Recognition of the Patellin-2 CRAL-TRIO domain by a helical minibinder

The site on the CRAL-TRIO domain of Arabidopsis thaliana Patellin-2 posed a problem of mixed chemistry. Aromatic and aliphatic side chains lay among acids, bases and exposed backbone, so a partner had to cover nonpolar surface while compensating the polar groups from which it displaced water. The starting binder was a helical protein of 65 residues. Nothing was measured in a laboratory: the structures and the effects of all mutations were computed.

Target sequence: EDLEGSEFEKLVFTHGVDKQGHVVIYSSYGEFQNKEIFSDKEKLSKFLKWRIQFQEKCVRSLDFSPEAKSSFVFVSDFRNAPGLGQRALWQFIKRAVKQFEDNYPEFVAKELFINVPWWYIPYYKTFGSIITSPRTRSKMVLSGPSKSAETIFKYVAPEVVPVKYGGLSKDSP

Starting binder: SEEEFEDFLVRYVRYIERRKDSPSRFHRENGGDPAAILRRYLRITRYYSSGKDEELIERVLERLR

The two are predicted to dock like this:
Amino acid sequence: EDLEGSEFEKLVFTHGVDKQGHVVIYSSYGEFQNKEIFSDKEKLSKFLKWRIQFQEKCVRSLDFSPEAKSSFVFVSDFRNAPGLGQRALWQFIKRAVKQFEDNYPEFVAKELFINVPWWYIPYYKTFGSIITSPRTRSKMVLSGPSKSAETIFKYVAPEVVPVKYGGLSKDSP
Amino acid sequence: SEEEFEDFLVRYVRYIERRKDSPSRFHRENGGDPAAILRRYLRITRYYSSGKDEELIERVLERLR
Repeated sequence: EDLEGSEFEKLVFTHGVDKQGHVVIYSSYGEFQNKEIFSDKEKLSKFLKWRIQFQEKCVRSLDFSPEAKSSFVFVSDFRNAPGLGQRALWQFIKRAVKQFEDNYPEFVAKELFINVPWWYIPYYKTFGSIITSPRTRSKMVLSGPSKSAETIFKYVAPEVVPVKYGGLSKDSP
Repeated sequence: SEEEFEDFLVRYVRYIERRKDSPSRFHRENGGDPAAILRRYLRITRYYSSGKDEELIERVLERLR
């Protein structure tokens, strides 16, 4: 068993379902502030491969019946997130999201970016429309630290949201 | 769990084929070609192509008939 894989499970995990029945995936990009992960090409490569395998595991659980949900709600925590200078990470994330969205129509039900630093908002408004499609942007919600829990609660009942994010659920990683 | 993966691939192909108005251009253009759908999917999950992918694809295609 890969010990680095065990550490990655603390950073990206599924927990509960949203109000409509979509599985919720939480990602804590701020915990990647460990410079060894981002400045070590081998460790970064291992995480990126693991992330794809994690997503594959999630989609394999989908039953694809007409009445079942075949999409996910993503909650991405940007507290202490690496800056825009981590080009390899952000380029890979963009490419990976694009590939999964291309293979799984409606793969993303909603993307909730929480704890977004104030300096990121102007860049999103300026560059986000250039690098994302209107369909993708319509699924994205950005929230700063003071509004993060409120934003999540619009989509996920507080009883299901991890305590870490202001909810009542004590059973999350 | 190879059998469970094959079961998933059958469900996945049938799902894509039912999406006649899919937002995905690839699926609209290739919806009648299960092999193309499977090859694209396996590229994501395998990170690279392999000879075992074609055997898996043939097994799934047989089950779709």

The binder's first helix lay against the target's F64, surrounding it with F8, Y12 and Y15. Binder F5 rested on target R60, while binder R11 and R18 hydrogen-bonded to the backbone of the same target loop that carried F64. From the second helix, H27 met target N103 and P105. From the third, R40 formed a salt bridge with target D102, Y41 engaged target Y104, and I44 lay against target N103. Each variant was made from, and compared with, the best design so far, called the reference. All mutations were in the binder.

Variant 1. Predicted affinity for the variant carrying Y41->I and T45->S went down. Binder Y41 had both packed against and hydrogen-bonded to target Y104, and binder T45 had rested on target E56. Isoleucine lacks the ring and hydroxyl of tyrosine, and serine lacks the methyl of threonine, so the third helix may have given up contact with nothing in return. The complex could not be modelled reliably enough to check this, and the starting design remained the reference.

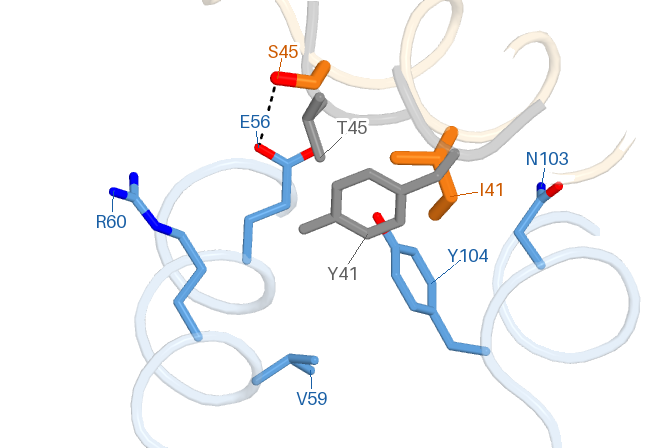
Y41->I and T45->S, with the old side chains in gray, the new in orange, and target residues, including E56, R60 and Y104, in blue. Dashes in these pictures mark polar contacts in a single prediction; the text goes by what most predictions agree on, which may be fewer bonds.

Variant 2. For R19->N with Y41->R, the verdict on predicted binding was neutral. Binder R41 exchanged the tyrosine's hold on target Y104 for a salt bridge with target E56. Binder R19 had only grazed target P105 and E106, and asparagine made no lasting contact. The binder shifted, its Y12 gaining a hydrogen bond to target E106 while its R40 lost the salt bridge to target D102 and its P23 and T45 lost packing. Gains and losses may have cancelled, and the variant was set aside.

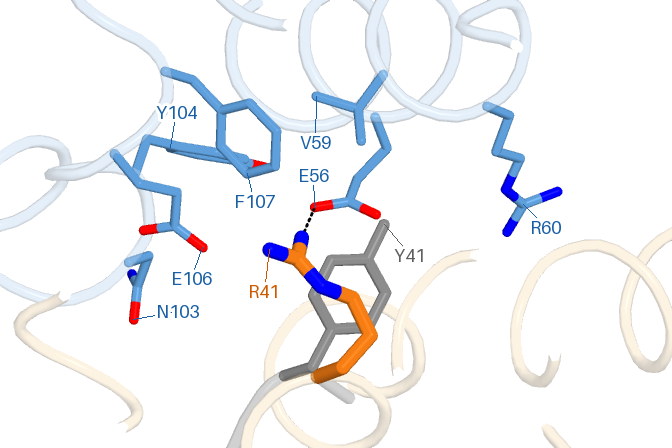
Y41->R, shown with target residues including E56, Y104 and E106.

Variant 3. A note on R40->H with Y41->R: predicted binding went up. Binder R41 again paired with target E56, whereas H40 only brushed target D102 and N103, giving up the arginine's salt bridge. Binder R11 gained a hydrogen bond to the backbone of target D63, and binder Y12 one to target E106. Since Y41->R had also been part of a neutral variant, its value seemed to depend on the accompanying mutation. Both mutations entered the reference.

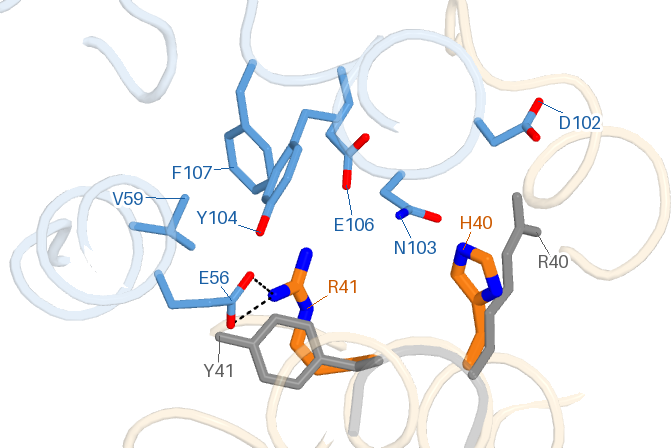
Y41->R and R40->H, with target E56, D102, N103 and Y104 among the residues drawn.

Variant 4. Judged against the reference, Y15->W with T45->S conferred no appreciable change in modelled binding. Binder Y15 had covered target F64 and S70, and the larger indole reached target E106 and F107 as well. Binder S45 hydrogen-bonded to target E56, which the threonine now scarcely reached. Hydrogen bonds also appeared to target R60 and Q53, while binder H27 lost its packing on target E106. The broader contact brought no evident advantage, and the reference stood.

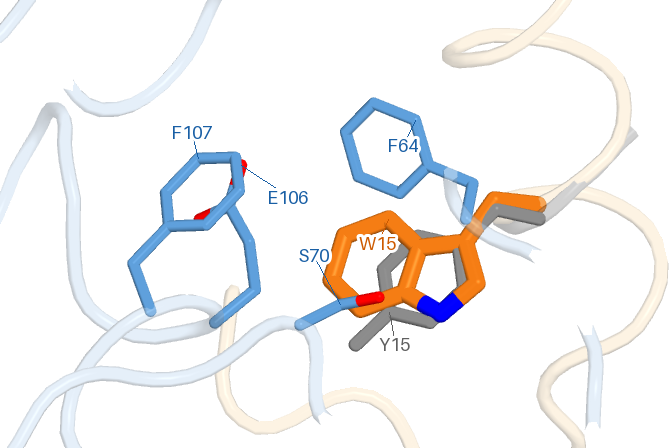
Y15->W beside target F64, S70, E106 and F107.

Variant 5. Given Y15->W and N30->F, the variant was expected to roughly equal the reference in binding. The tryptophan covered the same enlarged patch, and binder position 30 made no lasting contact with either side chain. Binder R19 gained a salt bridge with target E106 but approached the like charge of target R135, and binder Y12 lost its hydrogen bond to target E106. These changes plausibly offset one another, and the variant was not kept.

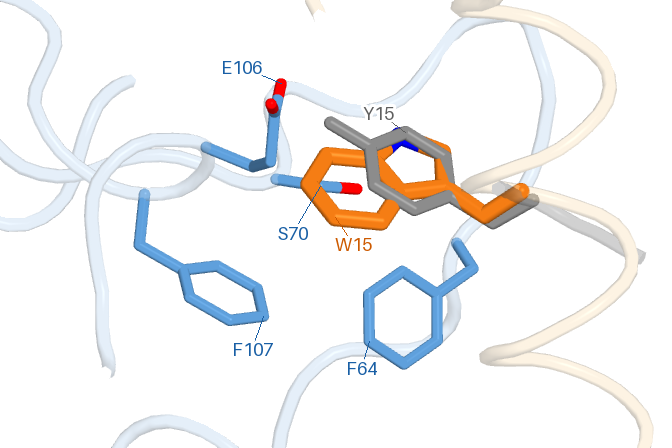
Y15->W in this variant, with target F64, S70, E106 and F107.

Variant 6. When S24->H and Y47->N were introduced into the reference, predicted binding held steady. Binder H24 lay against target E106 and hydrogen-bonded to target R135, whereas serine had only skimmed the surface. Binder N47, however, largely gave up the tyrosine's contact with target K49, and binder R19 lost its hydrogen bond to the backbone of target E106. Contact appeared to have been redistributed more than strengthened, and neither mutation was retained.

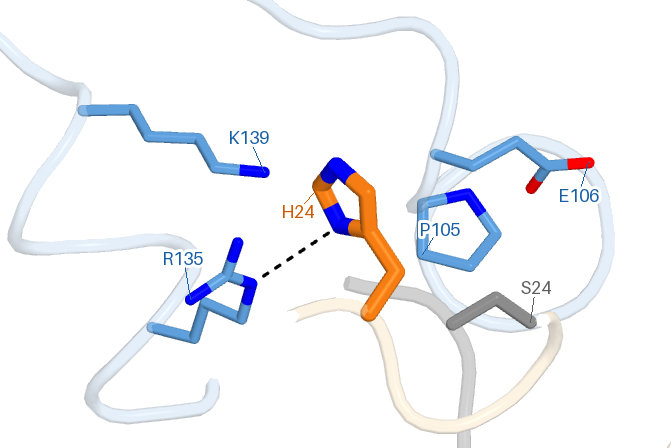
S24->H near target P105, E106, R135 and K139, with the old binder superimposed on the new pose.

Variant 7. Predicted affinity for the variant carrying R19->H and I44->H fell steeply. In the reference, binder R19 lay along target E106 and hydrogen-bonded to its backbone, and binder I44 packed against target N103. Histidine has less reach and usually less charge than arginine, and is more polar than isoleucine, so either contact could have suffered. No dependable arrangement of the complex emerged to distinguish these possibilities, and both mutations were discarded.

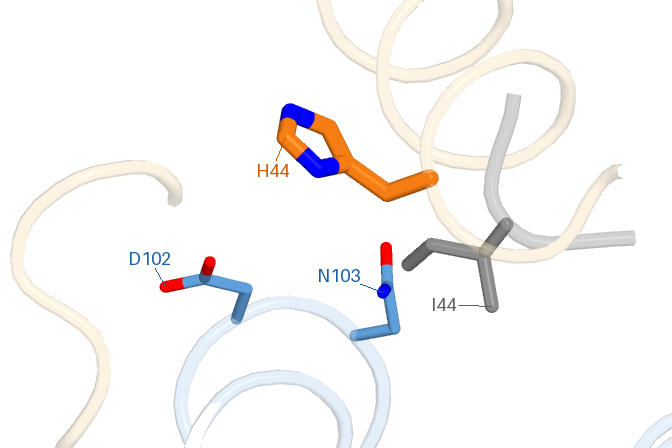
I44->H near target D102 and N103, with the old binder superimposed on the new pose.

Variant 8. For Y15->W, H27->I and I44->M together, the verdict on predicted binding was unfavorable. The original residues had touched, respectively, the target's F64 and S70, its E106, and its N103. The variant's placement was too uncertain to assign new contacts. Because W15 had already been tolerated, suspicion fell on the other mutations or on the combination; an isoleucine, for example, might be a poor neighbor for the carboxylate of target E106. The reference was unchanged.

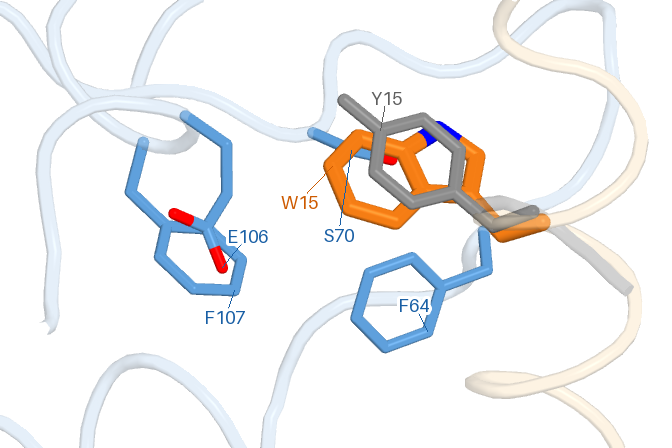
Y15->W, drawn with target F64, S70, E106 and F107.

Variant 9. A note on Y15->W, I44->M and T45->S: modelled binding went up. Binder W15 again spanned target F64, S70, E106 and F107, and binder S45 only grazed target E56. Where isoleucine had met only target N103, binder M44 also reached target I52 and Y104. This design differed from neutral variant 4 solely by I44->M, which credited the methionine in this setting, probably because its long, flexible chain reached more nonpolar surface. It had not sufficed in variant 8, which carried I27 and T45. All three mutations were carried forward.

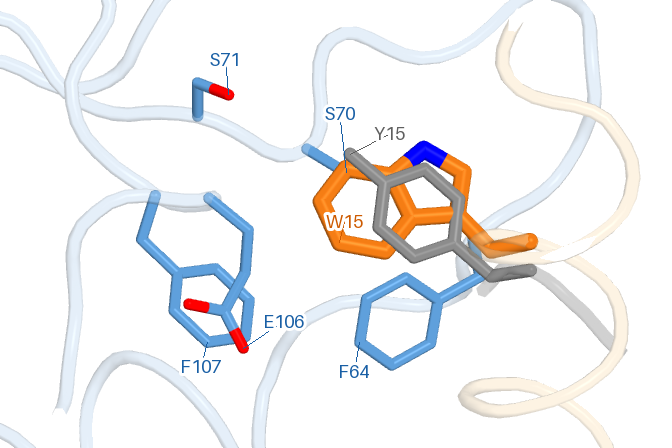
Y15->W among target F64, S70, S71, E106 and F107.

Variant 10. Judged against the reference, N30->M, I37->Y, Y47->L and L56->I conferred diminished predicted binding. Binder positions 30, 37 and 56 had no lasting target contact before or after. Binder L47 still met target K49 but exchanged the tyrosine's contact with nonpolar target I52 for polar target Q53. The binder gained contacts around target R135, while its R11, R18 and R19 lost contacts with target L62, P66 and E106, respectively. A loosened first helix might explain the decline, but no single mutation could be blamed, and the variant was dropped.

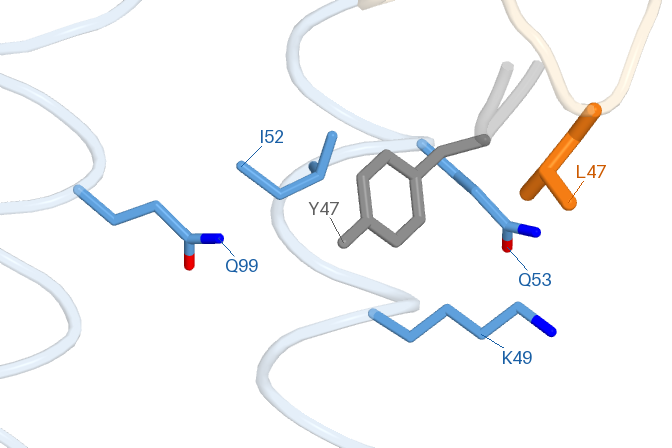
Y47->L with target K49, I52, Q53 and Q99.

Variant 11. Given H27->K, R28->K, E29->R and Y47->L, the variant was expected to surpass the reference slightly in binding. Binder E29 had made no lasting contact, but R29 formed a salt bridge with target E106 and hydrogen-bonded to the backbone of target D102 and N103, a cluster of acceptors well suited to a guanidinium group. Binder R28 had sat near the like charge of target R135, and K28 did not. Meanwhile binder positions 27 and 47 lost their target contacts, which may have kept the gain small. All four mutations entered the reference, with their separate contributions unresolved.

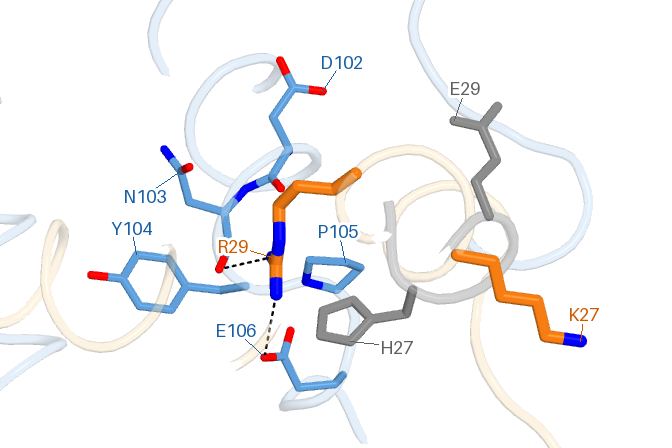
E29->R and H27->K near target D102, N103 and E106, with the old binder superimposed on the new pose.

Variant 12. When W15->Y, R29->E, H40->R and I57->V were introduced into the reference, predicted binding declined sharply. The mutations shrank the ring that reached target F107, reversed the charge facing target E106, and replaced a histidine that by now hydrogen-bonded to target N103. Binder I57 had not engaged the target. The complex had no trustworthy geometry, so new contacts could not be read. Binder Y15, E29 and R40 had coexisted in the starting design, suggesting that their suitability depended on the surrounding sequence. The reference stood.

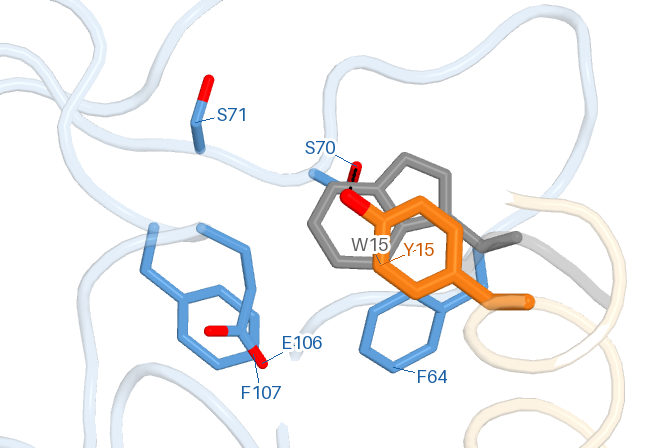
W15->Y with target F64, S70, S71, E106 and F107.

Variant 13. Predicted affinity for the variant carrying R29->E and R46->G dropped greatly. Binder R29 had bridged to target E106, and a glutamate there would be expected to repel that acid and nearby target D102. Binder R46 had only brushed target K49, although glycine could have loosened the backbone. Again the binder could not be placed with confidence. The shared R29->E was the likeliest cause of this loss and the preceding one; earlier references may have tolerated E29 because they still made contacts through H27 and Y47. Neither mutation was kept.

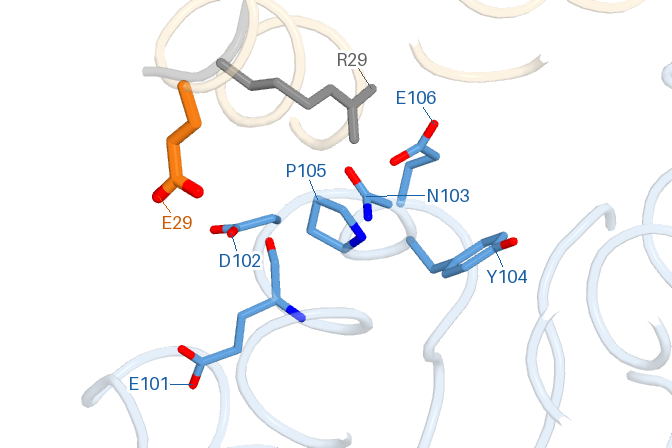
R29->E beside the target segment from E101 to E106.

Variant 14. For R25->P, I37->Y and L56->I, the verdict on predicted binding was strongly unfavorable. Binder R25 had formed salt bridges with target E101 and D102 and lain against target P105, despite the nearby like charge of target K98. Binder I37 and L56 had made no lasting target contact. Proline removed the charge and could have distorted the second helix, though no reliable complex was available to show this. The other two mutations had also appeared in unfavorable variant 10 and could not be cleared. The variant was discarded.

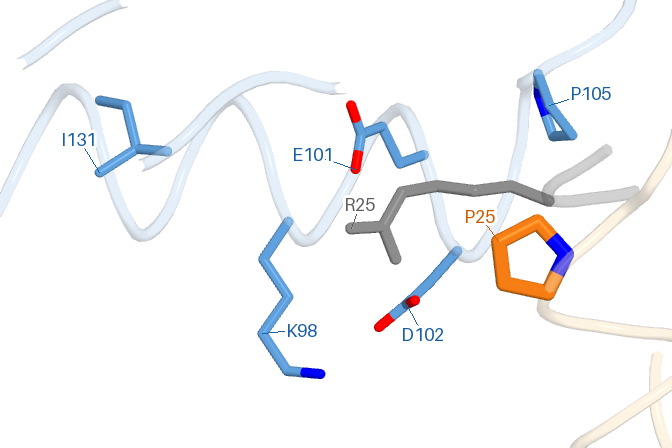
R25->P with target K98, E101, D102, P105 and I131.

Variant 15. A note on E6->V with G51->E: computed binding went up. Neither binder position held a contact with the target before or after, and the only change at the interface was that binder R11 ceased to pack against target D63. The contacts did not explain the gain. Glutamate favors a helix more than glycine does and might have steadied the fourth helix, but this remained conjecture. Both mutations were retained.

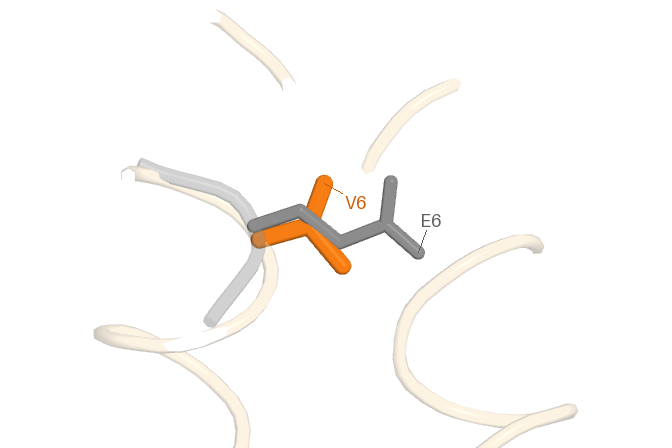
E6->V, with no target residue near enough to be drawn.

Variant 15 was the best design overall, with a confidently modelled interface and predicted binding far better than that of the start. It carried E6->V, Y15->W, H27->K, R28->K, E29->R, R40->H, Y41->R, I44->M, T45->S, Y47->L and G51->E.

Final binder: SEEEFVDFLVRYVRWIERRKDSPSRFKKRNGGDPAAILRHRLRMSRLYSSEKDEELIERVLERLR

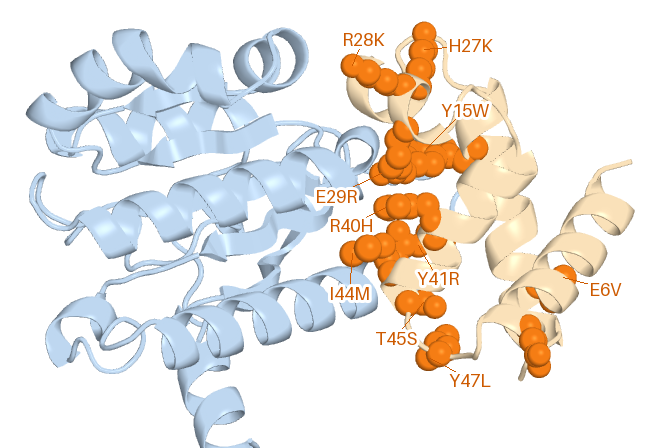
The whole final complex, with the target in pale blue, the binder in pale orange, and side chains that differ from the start as orange spheres.

The predictions favored a binder that gathered aromatic side chains around target F64, namely F8, Y12 and W15, with F5 on target R60 and with R11 and R18 donating hydrogen bonds to the target loop's backbone. Tryptophan at position 15 widened the contact but showed no benefit by itself. Alongside W15 and S45, a flexible nonpolar methionine at binder position 44, against target N103 and Y104, was preferred to isoleucine.

Opposite the target's acids, the favored design placed arginines: R19 and R29 at target E106, R25 at target E101 and D102, and R41 at target E56. Binder H40 supplied a smaller hydrogen-bonding partner for target N103. The predictions most strongly disfavored variants that returned an acid to position 29 once arginine was established there, put proline at 25, or put histidine at both 19 and 44, although each warning came from mutations made in combination. Added contact alone was a poor guide, since several variants gained contacts without any rise in predicted binding.